A lysine in a surface loop of the target, an arachnid NIPSNAP domain-containing protein, sits amid the binding loops of a 115-residue nanobody.

Target sequence: MFTYLCAGYIGVLFRRQGHIGLRAALISDRKFTIPPLNTPSRDSSIDRLHLSKEPQKIYEIRTYSVRPKYFKEYVRHTEDHFHLRIRHSKLFGFWTTELGALNQVIHIWEYDSHDHRAKVRQALANDKEWQENYITKVSPMYINQTNATMTLLPWSIITLPSKSGLYELQIFNMNSHTDIWDGRLKAAMELSSLKLKSSNSLLVACFTSIFGPHNTVYALWQHDSFDKFAFGKLQLLNEPDRSTLHAFYHEVLTGYSKGLNPHKASPLQ

Starting nanobody: QLQLVESGGGLVQAGGSMRLSCAASRNIRYAYMGWHRQAPGKQRELVAKIFFKYIYYADSVKGRFTISRDNTKNTVYLQMNSLKVEDTAVYYCAADLFQDYGLYWGQGTQVTVSS

Predicted complex (target, then binder):
């Protein structure tokens, strides 16, 4: 069975909303007509002693669509003034789109929590230097802007590149009616990392959404070139054992990739 | 665990110069590195920060202080020129890593500027 992701991705993102998924959800709702008793647990008392585990970091992906006539000016103006933003929080990466989207910029920020992000956003709103020298000048250049917050998947680590390259952002909307997609995603990403290592492709991080599109995965890759993107995908399609990739793509409702150039402000070059 | 060790502090006359060093026990390529200071009875304040190509200075030290890094030695420096009595403080090296909470701090080094 050929994977939908590669064939369906050529033209259009499709959202799979079959009656099967709806019927599965309705069956699940019937199973929850009698909720479990909410009993105080001795584990709750013991788990209080184990509540020392670290809270999860969050990441915010921001996507800006910029009017084409302003794109070069926007990029250069950002290069000159983005230090005013970086002093407020940690920039993880900053890119311009080259393939799969045009005239967009994408940046990712790390925060301790949503509350931390809220404090940073309040500080930015009160930063006259940031507002007057950057925001007022670039705001007319945007067509629109979107964001999502996300966290690392439990099995994912951040692997920082040792050399410069080009980036790919893979965006997968996962089947909301199963709880097996994380394991299948993990297996597919590990296989891909192994098979693409010889072509110098690196999985930097794999995130899942908190606010934004539900059941959505953001997988960030570094590659040597855009031709390595294309060749790497063809190599994976030709893998002799396709069961791992096939199981993963069966859980993908829609998939999308953006080819990215790092901006001069990006720590990820 | 990342360890930070400051050196280079001491006594200096107003108008003088001093260079602080912060040696890190691990690679700091992707770390937000900085210097903070705390004067007696005051809150600790950010003095300078360096990350990749970007440098930040507090207004009180702009033009007098220079932060730099040597990636081959995993070391961050603070060159302090035209020192003033109000620069007297304990200076702390700090590192902020992705995936970690809070800052890693050095032990601090005393800088005393006499008139």
């Amino acid at each position: 069975m050929f994977t939908y992701l590669c064939a369906g991705y050529i033209g259009v993102l499709f959202r799979r909303q079959g009656h099967i998924g709806l019927r599965a959800a309705l069956i699940s709702d019937r199973k929850f007509t009698i909720p479990p008793l909410n009993t105080p647990s001795r584990d709750s008392s013991i788990d209080r002693l184990h509540l020392s585990k670290e809270p999860q970091k969050i990441y915010e992906i921001r996507t800006y669509s910029v009017r084409p006539k302003y794109f070069k000016e926007y990029v250069r103006h950002t290069e000159d003034h983005f230090h005013l933003r970086i002093r407020h929080s940690k920039l993880f990466g900053f890119w311009t789109t080259e393939l799969g989207a045009l005239n967009q910029v994408i940046h990712i920020w790390e925060y301790d929590s949503h509350d931390h992000r809220a404090k940073v956003r309040q500080a930015l709103a009160n930063d006259k230097e940031w507002q007057e020298n950057y925001i007022t000048k670039v705001s007319p250049m945007y067509i629109n802007q979107t964001n999502a917050t996300m966290t690392l998947l439990p099995w994912s680590i951040i692997t920082l590149p040792s050399k410069s390259g080009l980036y790919e952002l893979q965006i997968f909307n996962m089947n909301s009616h199963t709880d097996i997609w994380d394991g299948r995603l993990k297996a597919a990403m590990e296989l891909s990392s192994l098979k693409l290592k010889s072509s110098n492709s690196l999985l930097v991080a794999c995130f899942t959404s908190i606010f934004g599109p539900h059941n959505t995965v953001y997988a960030l890759w570094q590659h040597d070139s855009f031709d390595k993107f294309a060749f790497g995908k063809l190599q994976l399609l030709n893998e002799p054992d396709r069961s791992t990739l096939h199981a993963f793509y069966h859980e993908v409702l829609t998939g999308y990739s953006k080819g990215l150039n790092p901006h001069k402000a990006s720590p990820l070059q | 665990q990342l360890q930070l060790v400051e050196s280079g502090g001491g006594l200096v006359q107003a108008g003088g110069s001093m260079r602080l060093s912060c040696a890190a026990s691990r690679n700091i390529r992707y770390a937000y590195m900085g210097w903070h200071r705390q004067a007696p009875g005051k809150q600790r304040e950010l003095v300078a920060k360096i990350f990749f190509k970007y440098i930040y200075y507090a207004d009180s030290v702009k033009g007098r202080f220079t932060i730099s890094r040597d990636n081959t030695k995993n070391t961050v420096y603070l060159q302090m020129n035209s020192l003033k009595v109000e620069d007297t403080a304990v200076y702390y090296c700090a590192a902020d890593l992705f995936q970690d909470y809070g800052l890693y701090w050095g032990q601090g080094t005393q800088v005393t500027v006499s008139s």

That lysine is K90, with numbering sequential along each chain and no antibody scheme applied. Computation, not measurement, supplies every structure and decides whether a swap strengthens, weakens or preserves binding. Each design is made from, and compared with, the parent sequence, meaning the best so far. Only improvements are carried forward.

## Design 1: Y30R

Should I expect Y30R, in the binder's CDR1, to boost binding?

Result: No, expect a large decline. Y30 rests against target L160, P267 and L268 and hydrogen-bonds to the backbone of P161. With arginine, the binder cannot be placed reliably, perhaps because this nonpolar patch suits a ring better than a charge.

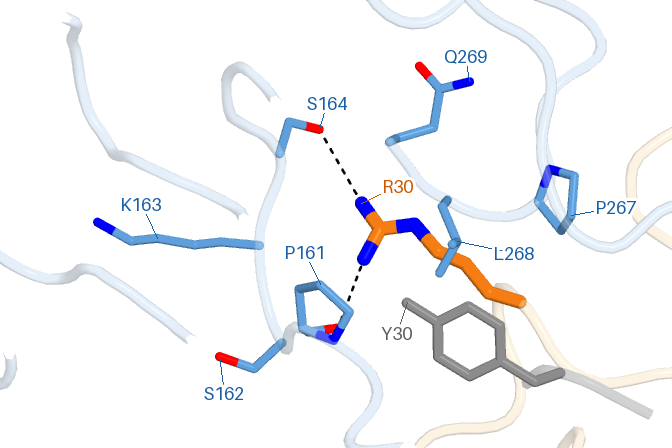
Y30R, with the old side chain gray, the new one orange, and target residues including P161, P267 and L268 blue. Throughout, dashed lines are the polar contacts of just the one model drawn; the description keeps to bonds found in a majority of the models.

## Design 2: Y30D

Does the Y30D variant gain or lose affinity for the target?

Result: It loses much of its predicted affinity, and no dependable pose emerges. Aspartate is probably too short and polar to cover the target's leucines and prolines. Both charges fare badly, suggesting that the problem is lost packing.

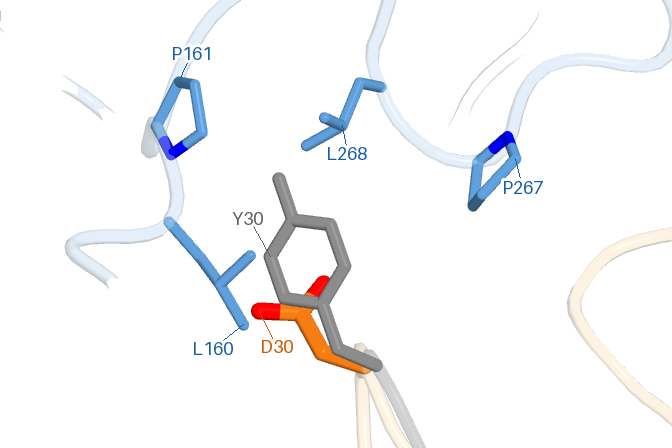
Y30D laid onto the parent's pose, beside target L160, P161, P267 and L268.

## Design 3: D96A

Will the target be bound less tightly after D96A, in CDR3?

Result: Yes, far less tightly, by prediction. D96 forms a salt bridge with target K90, which alanine cannot do. The variant has no settled pose, so this charge pair may help anchor the loop.

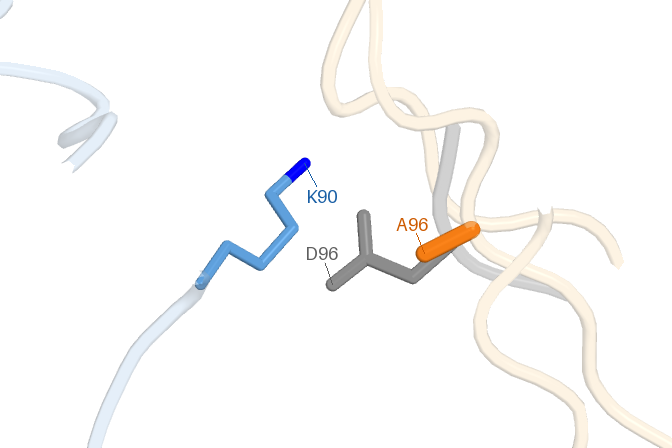
D96A laid onto the parent's pose, beside target K90.

## Design 4: Y56F

Does Y56F, in CDR2, favour or disfavour binding?

Result: It favours binding in the model. Y56 has no lasting contact, whereas F56 lies against I86 and R87 of a target helix. Without its hydroxyl, the ring may settle more easily on their hydrocarbon portions. Binder Q99 also trades packing against target I158 for a hydrogen bond to its backbone and contact with L152. Y56F joins the parent sequence.

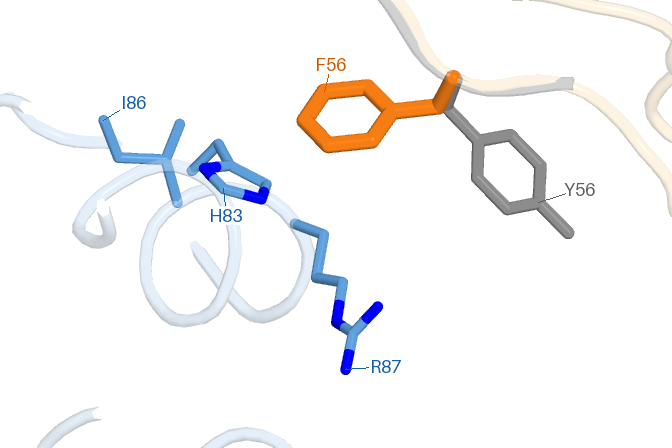
Y56F near target H83, I86 and R87, with the old binder laid onto the new pose.

## Design 5: Y101K

Should I expect Y101K, in CDR3, to boost binding?

Result: Yes, a boost is predicted. Y101 lies along target E54, P55 and K57 and hydrogen-bonds to the P55 backbone, while lysine only grazes these residues. The contacts do not explain the gain, though attraction to the acidic E54 could contribute. Y101K is kept.

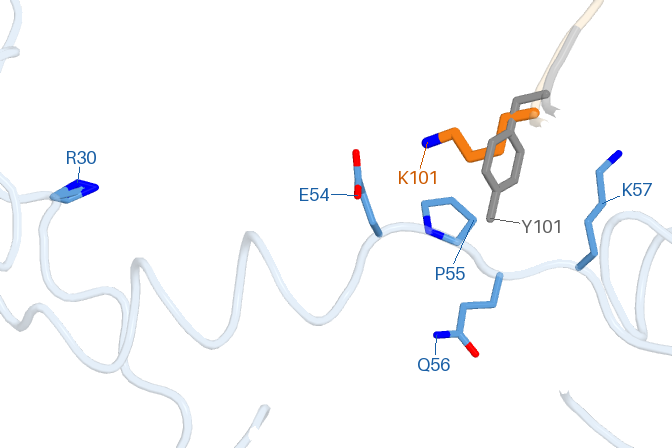
Y101K beside target E54, P55, Q56 and K57.

## Design 6: L97G

Does the CDR3 swap L97G gain or lose affinity?

Result: It loses a great deal of computed affinity. The backbone hydrogen bond to target K90 survives, but the pose moves and binder F51 meets target I86. Glycine's flexibility may loosen the loop that presents binder D96 and F98.

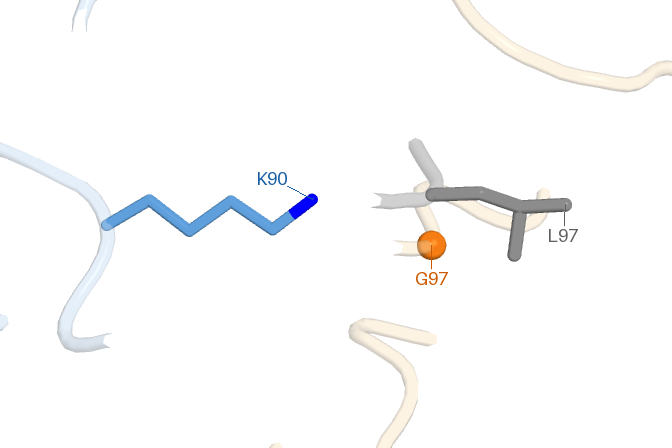
L97G beside target K90.

## Design 7: Q99G

Will the target be bound less tightly after Q99G, in CDR3?

Result: No, about equally tightly in the prediction. Glycine gives up glutamine's contact with target L152 and its hydrogen bond to the I158 backbone, but keeps the main-chain bond to target E110. The side chain therefore seems dispensable. With no gain, the parent sequence retains Q99.

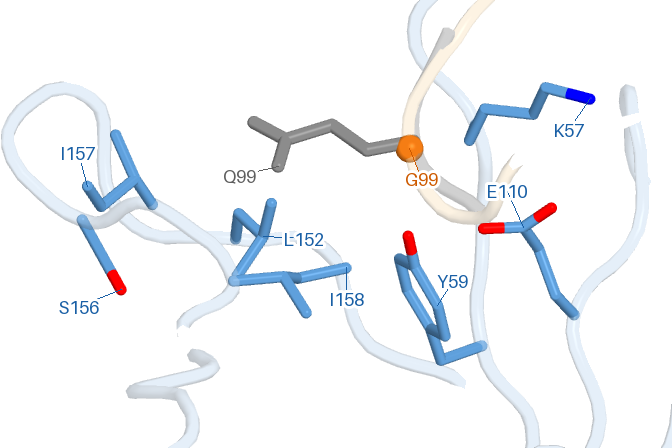
Q99G among target residues including E110, L152 and I158.

## Design 8: F52G

Does F52G, in CDR2, favour or disfavour binding?

Result: It disfavours modelled binding. F52 covers A265, S266, P267 and Q269 at the target's C-terminal end, where glycine makes no sustained contact. Binder K53 and Y54 also lose hydrogen bonds to the backbones of target K264 and A265, although Y54 now leans on A265. The ring plausibly holds CDR2 against this tail.

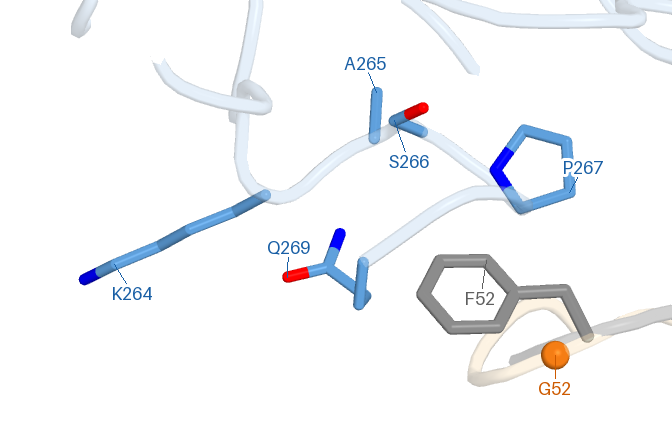
F52G beside target K264 through P267 and Q269.

## Design 9: Y32S, L97G, Q99G

Should I expect Y32S in CDR1, together with L97G and Q99G, to boost binding?

Result: No, expect a steep decline. In the parent sequence, Y32 touches target K90 and bonds to the L91 backbone, while the main chain at 97 and 99 bonds to target K90 and E110. The variant has no trustworthy pose. L97G is damaging alone and could suffice as the cause, while Y32S is not isolated.

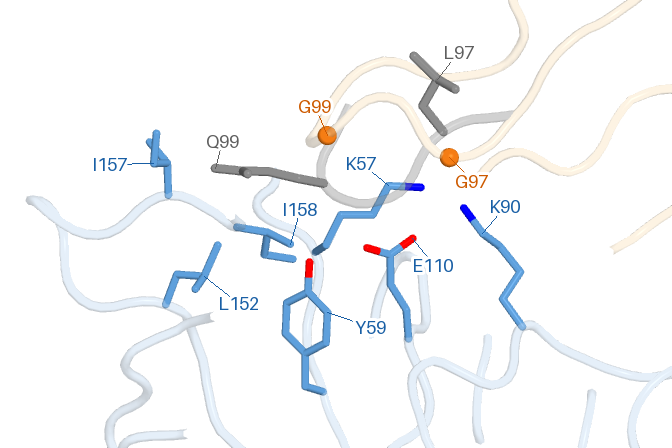
Q99G and L97G laid onto the parent's pose, near target K90, E110 and I158.

## Design 10: F52L

Does the F52L variant gain or lose affinity?

Result: It loses predicted affinity. Of the target tail that phenylalanine covers, leucine reaches only P267. As with glycine, binder K53 and Y54 lose their hydrogen bonds to the tail, and here binder D100 also loses its backbone bond to target K57. Hydrophobicity alone seems insufficient without a broad, flat ring.

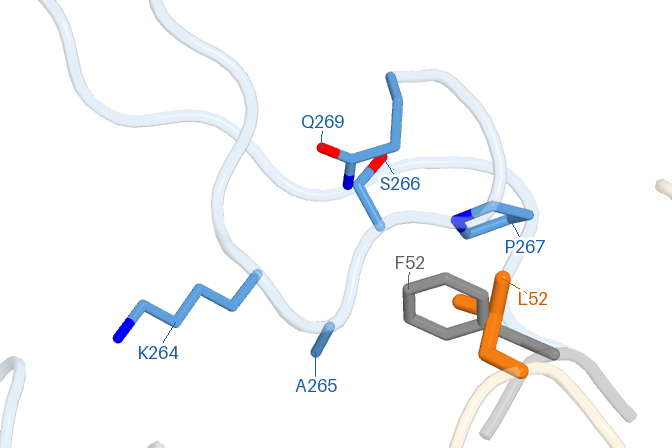
F52L beside target A265, S266, P267 and Q269.

## Design 11: R29K, Y32L, L97G

Will the target be bound less tightly after the CDR1 swaps R29K and Y32L, combined with L97G?

Result: Yes, much weaker binding is expected. R29 hydrogen-bonds to the backbone of target S162, Y32 engages target K90 and L91, and L97 bonds to K90. The new pose is too uncertain to show what survives. L97G is again a likely contributor, so the CDR1 swaps cannot be judged separately.

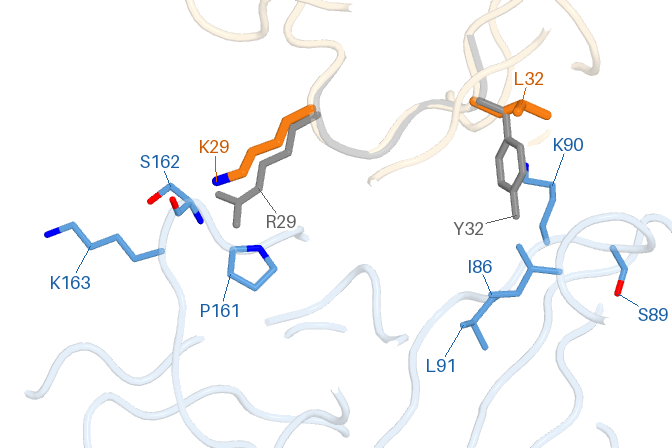
Y32L and R29K laid onto the parent's pose, near target K90, L91 and S162.

## Design 12: K49L

Does K49L, in CDR2, favour or disfavour binding?

Result: It is predicted to disfavour binding. K49 merely brushes target R87. With leucine the binder shifts, bringing L49 onto target Y9, F51 onto target I86 and D96 onto target L5. These new contacts do not explain the loss, but they may reflect a poorer overall placement.

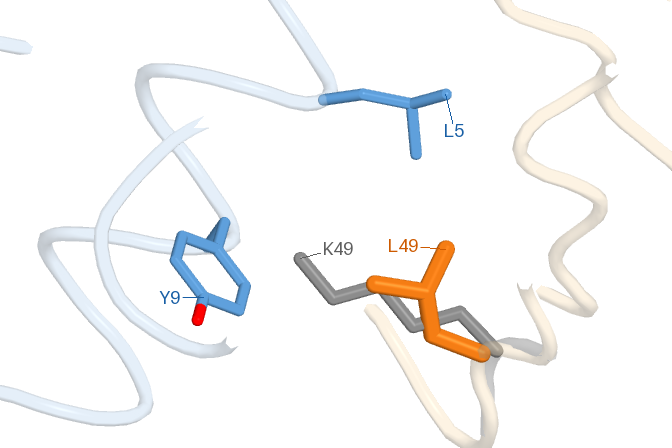
K49L near target L5 and Y9, with the old binder laid onto the new pose.

## Design 13: F51W, F56Y, F98R

Should I expect F51W and F56Y in CDR2, plus F98R in CDR3, to boost binding?

Result: No, expect a sharp decline, with no reliable pose. In the parent sequence, F51 meets target P267, F56 meets R87, and F98 nestles among K90, L91, F92 and E110. Arginine may fit poorly in that partly nonpolar pocket beside a lysine. However, F56Y undoes an earlier gain and F51W adds bulk, so no single swap can be blamed.

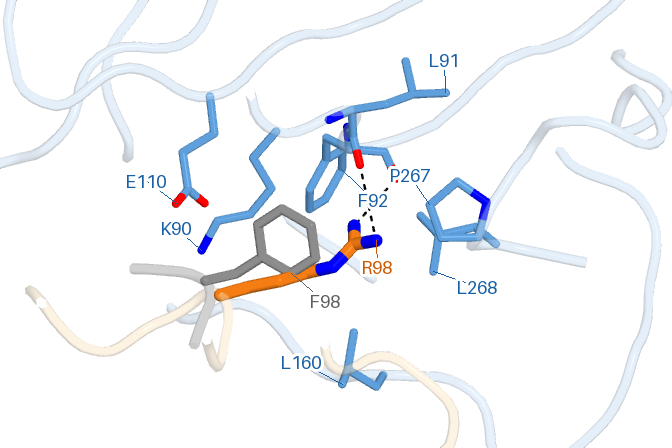
F98R among target residues including K90, L91, F92 and E110.

## Design 14: Y54H

Does the CDR2 swap Y54H gain or lose affinity?

Result: It loses affinity in the model. Histidine keeps tyrosine's contact with target I86 and its hydrogen bond to the A265 backbone, and also presses against A265, but no longer reaches target H83. The smaller ring probably spans the gap between helix and tail less well.

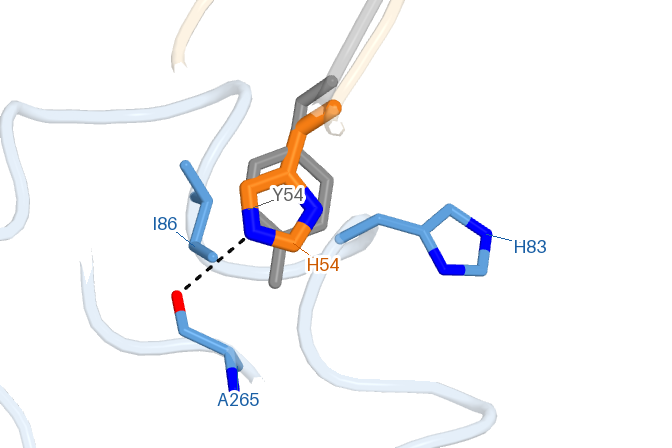
Y54H beside target H83, I86 and A265.

## Design 15: Y32S, F51Q, Q99G

Will the target be bound less tightly after Y32S, F51Q and Q99G, one swap in each CDR?

Result: No, more tightly, according to the prediction. S32 loses tyrosine's bond to target L91 and scarcely reaches K90, while position 51 leaves target P267 to lie against K90. G99 sheds glutamine's side-chain contacts, but its backbone bonds to target Y59 as well as E110.

Nearby, binder D96 takes over from L97 the backbone bond to K90, F98 exchanges target E110 for L160, and Y54 touches target A265 instead of bonding to it. Smaller side chains may let the loops reseat around K90, though the credit belongs to the set. Y32S and Q99G also appear in design 9, which strengthens the suspicion of L97G there. All three swaps are kept.

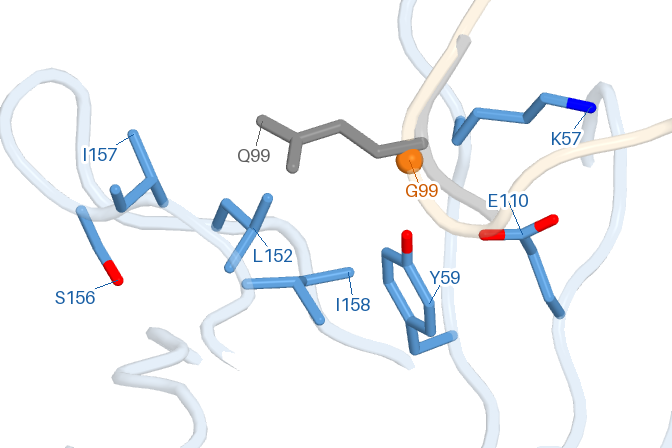
Q99G among target residues including Y59, E110, L152 and I158.

## Design 16: Y30R

Does Y30R favour or disfavour binding in this new parent sequence?

Result: It strongly disfavours predicted binding. Y30 here lies against target L160, P161 and L268. Arginine keeps the L160 contact and the bond to the P161 backbone, even adding one to P267, but loses the remaining packing. Binder K101 also loses a bond to the backbone of target P55. Extra hydrogen bonding apparently cannot replace the ring.

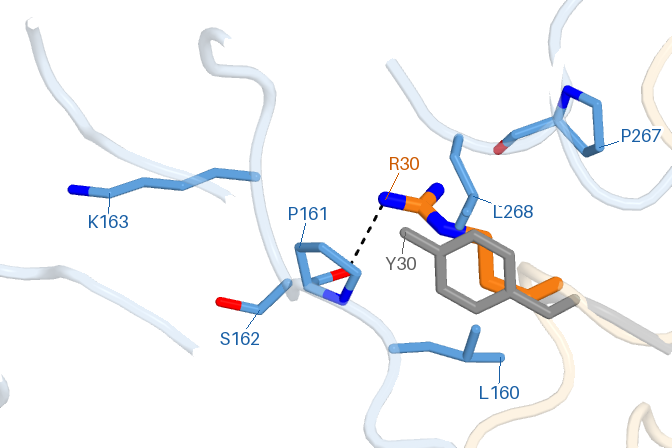
Y30R beside target L160, P161, P267 and L268.

## Design 17: Y30M

Should I expect Y30M to boost binding?

Result: No, expect a decline. Methionine fits against target L160, P267 and L268 but lacks tyrosine's hydrogen bond to P161. Binder R29 switches from target S162 to P161, F98 returns from L160 to E110, and K101 loses its bond to P55. The loss is milder than with charged residues, suggesting that nonpolar packing supplies part of what tyrosine offers.

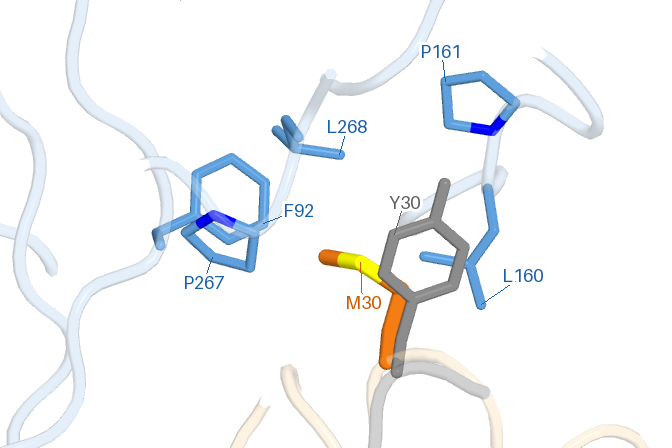
Y30M beside target F92, L160, P161, P267 and L268.

## What the target wants

The best overall is design 15, which carries Y32S, F51Q, Y56F, Q99G and Y101K. Its interface is confidently modelled, and its predicted binding is far better than that of the starting nanobody.

Final sequence: QLQLVESGGGLVQAGGSMRLSCAASRNIRYASMGWHRQAPGKQRELVAKIQFKYIFYADSVKGRFTISRDNTKNTVYLQMNSLKVEDTAVYYCAADLFGDKGLYWGQGTQVTVSS

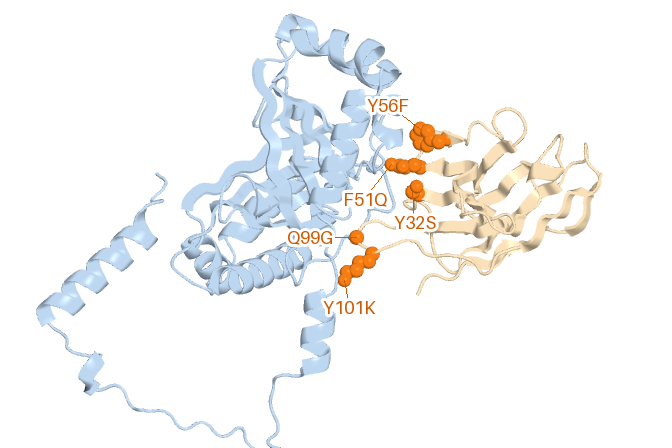
The final complex, with the target pale blue, the binder pale orange and the side chains that differ from the start as orange spheres.

The predictions favour an aspartate at binder position 96, paired with target K90, and aromatic rings on the surrounding surfaces. Tyrosine at 30 covers the target's L160 and L268 patch while bonding to P161. Phenylalanine at 52 covers the tail, tyrosine at 54 links tail and helix, and phenylalanine at 56 lies on target I86 and R87. Binder F98 fills the pocket by target L91 and F92, although it is never changed alone.

They also favour lysine at 101, which forms a salt bridge with target E54 in the final model, and the combination of S32, Q51 and G99, with position 99 working through its backbone. They argue against a charge or methionine at 30, smaller side chains at 52 or 54, loss of the acid at 96, leucine at 49 and glycine at 97.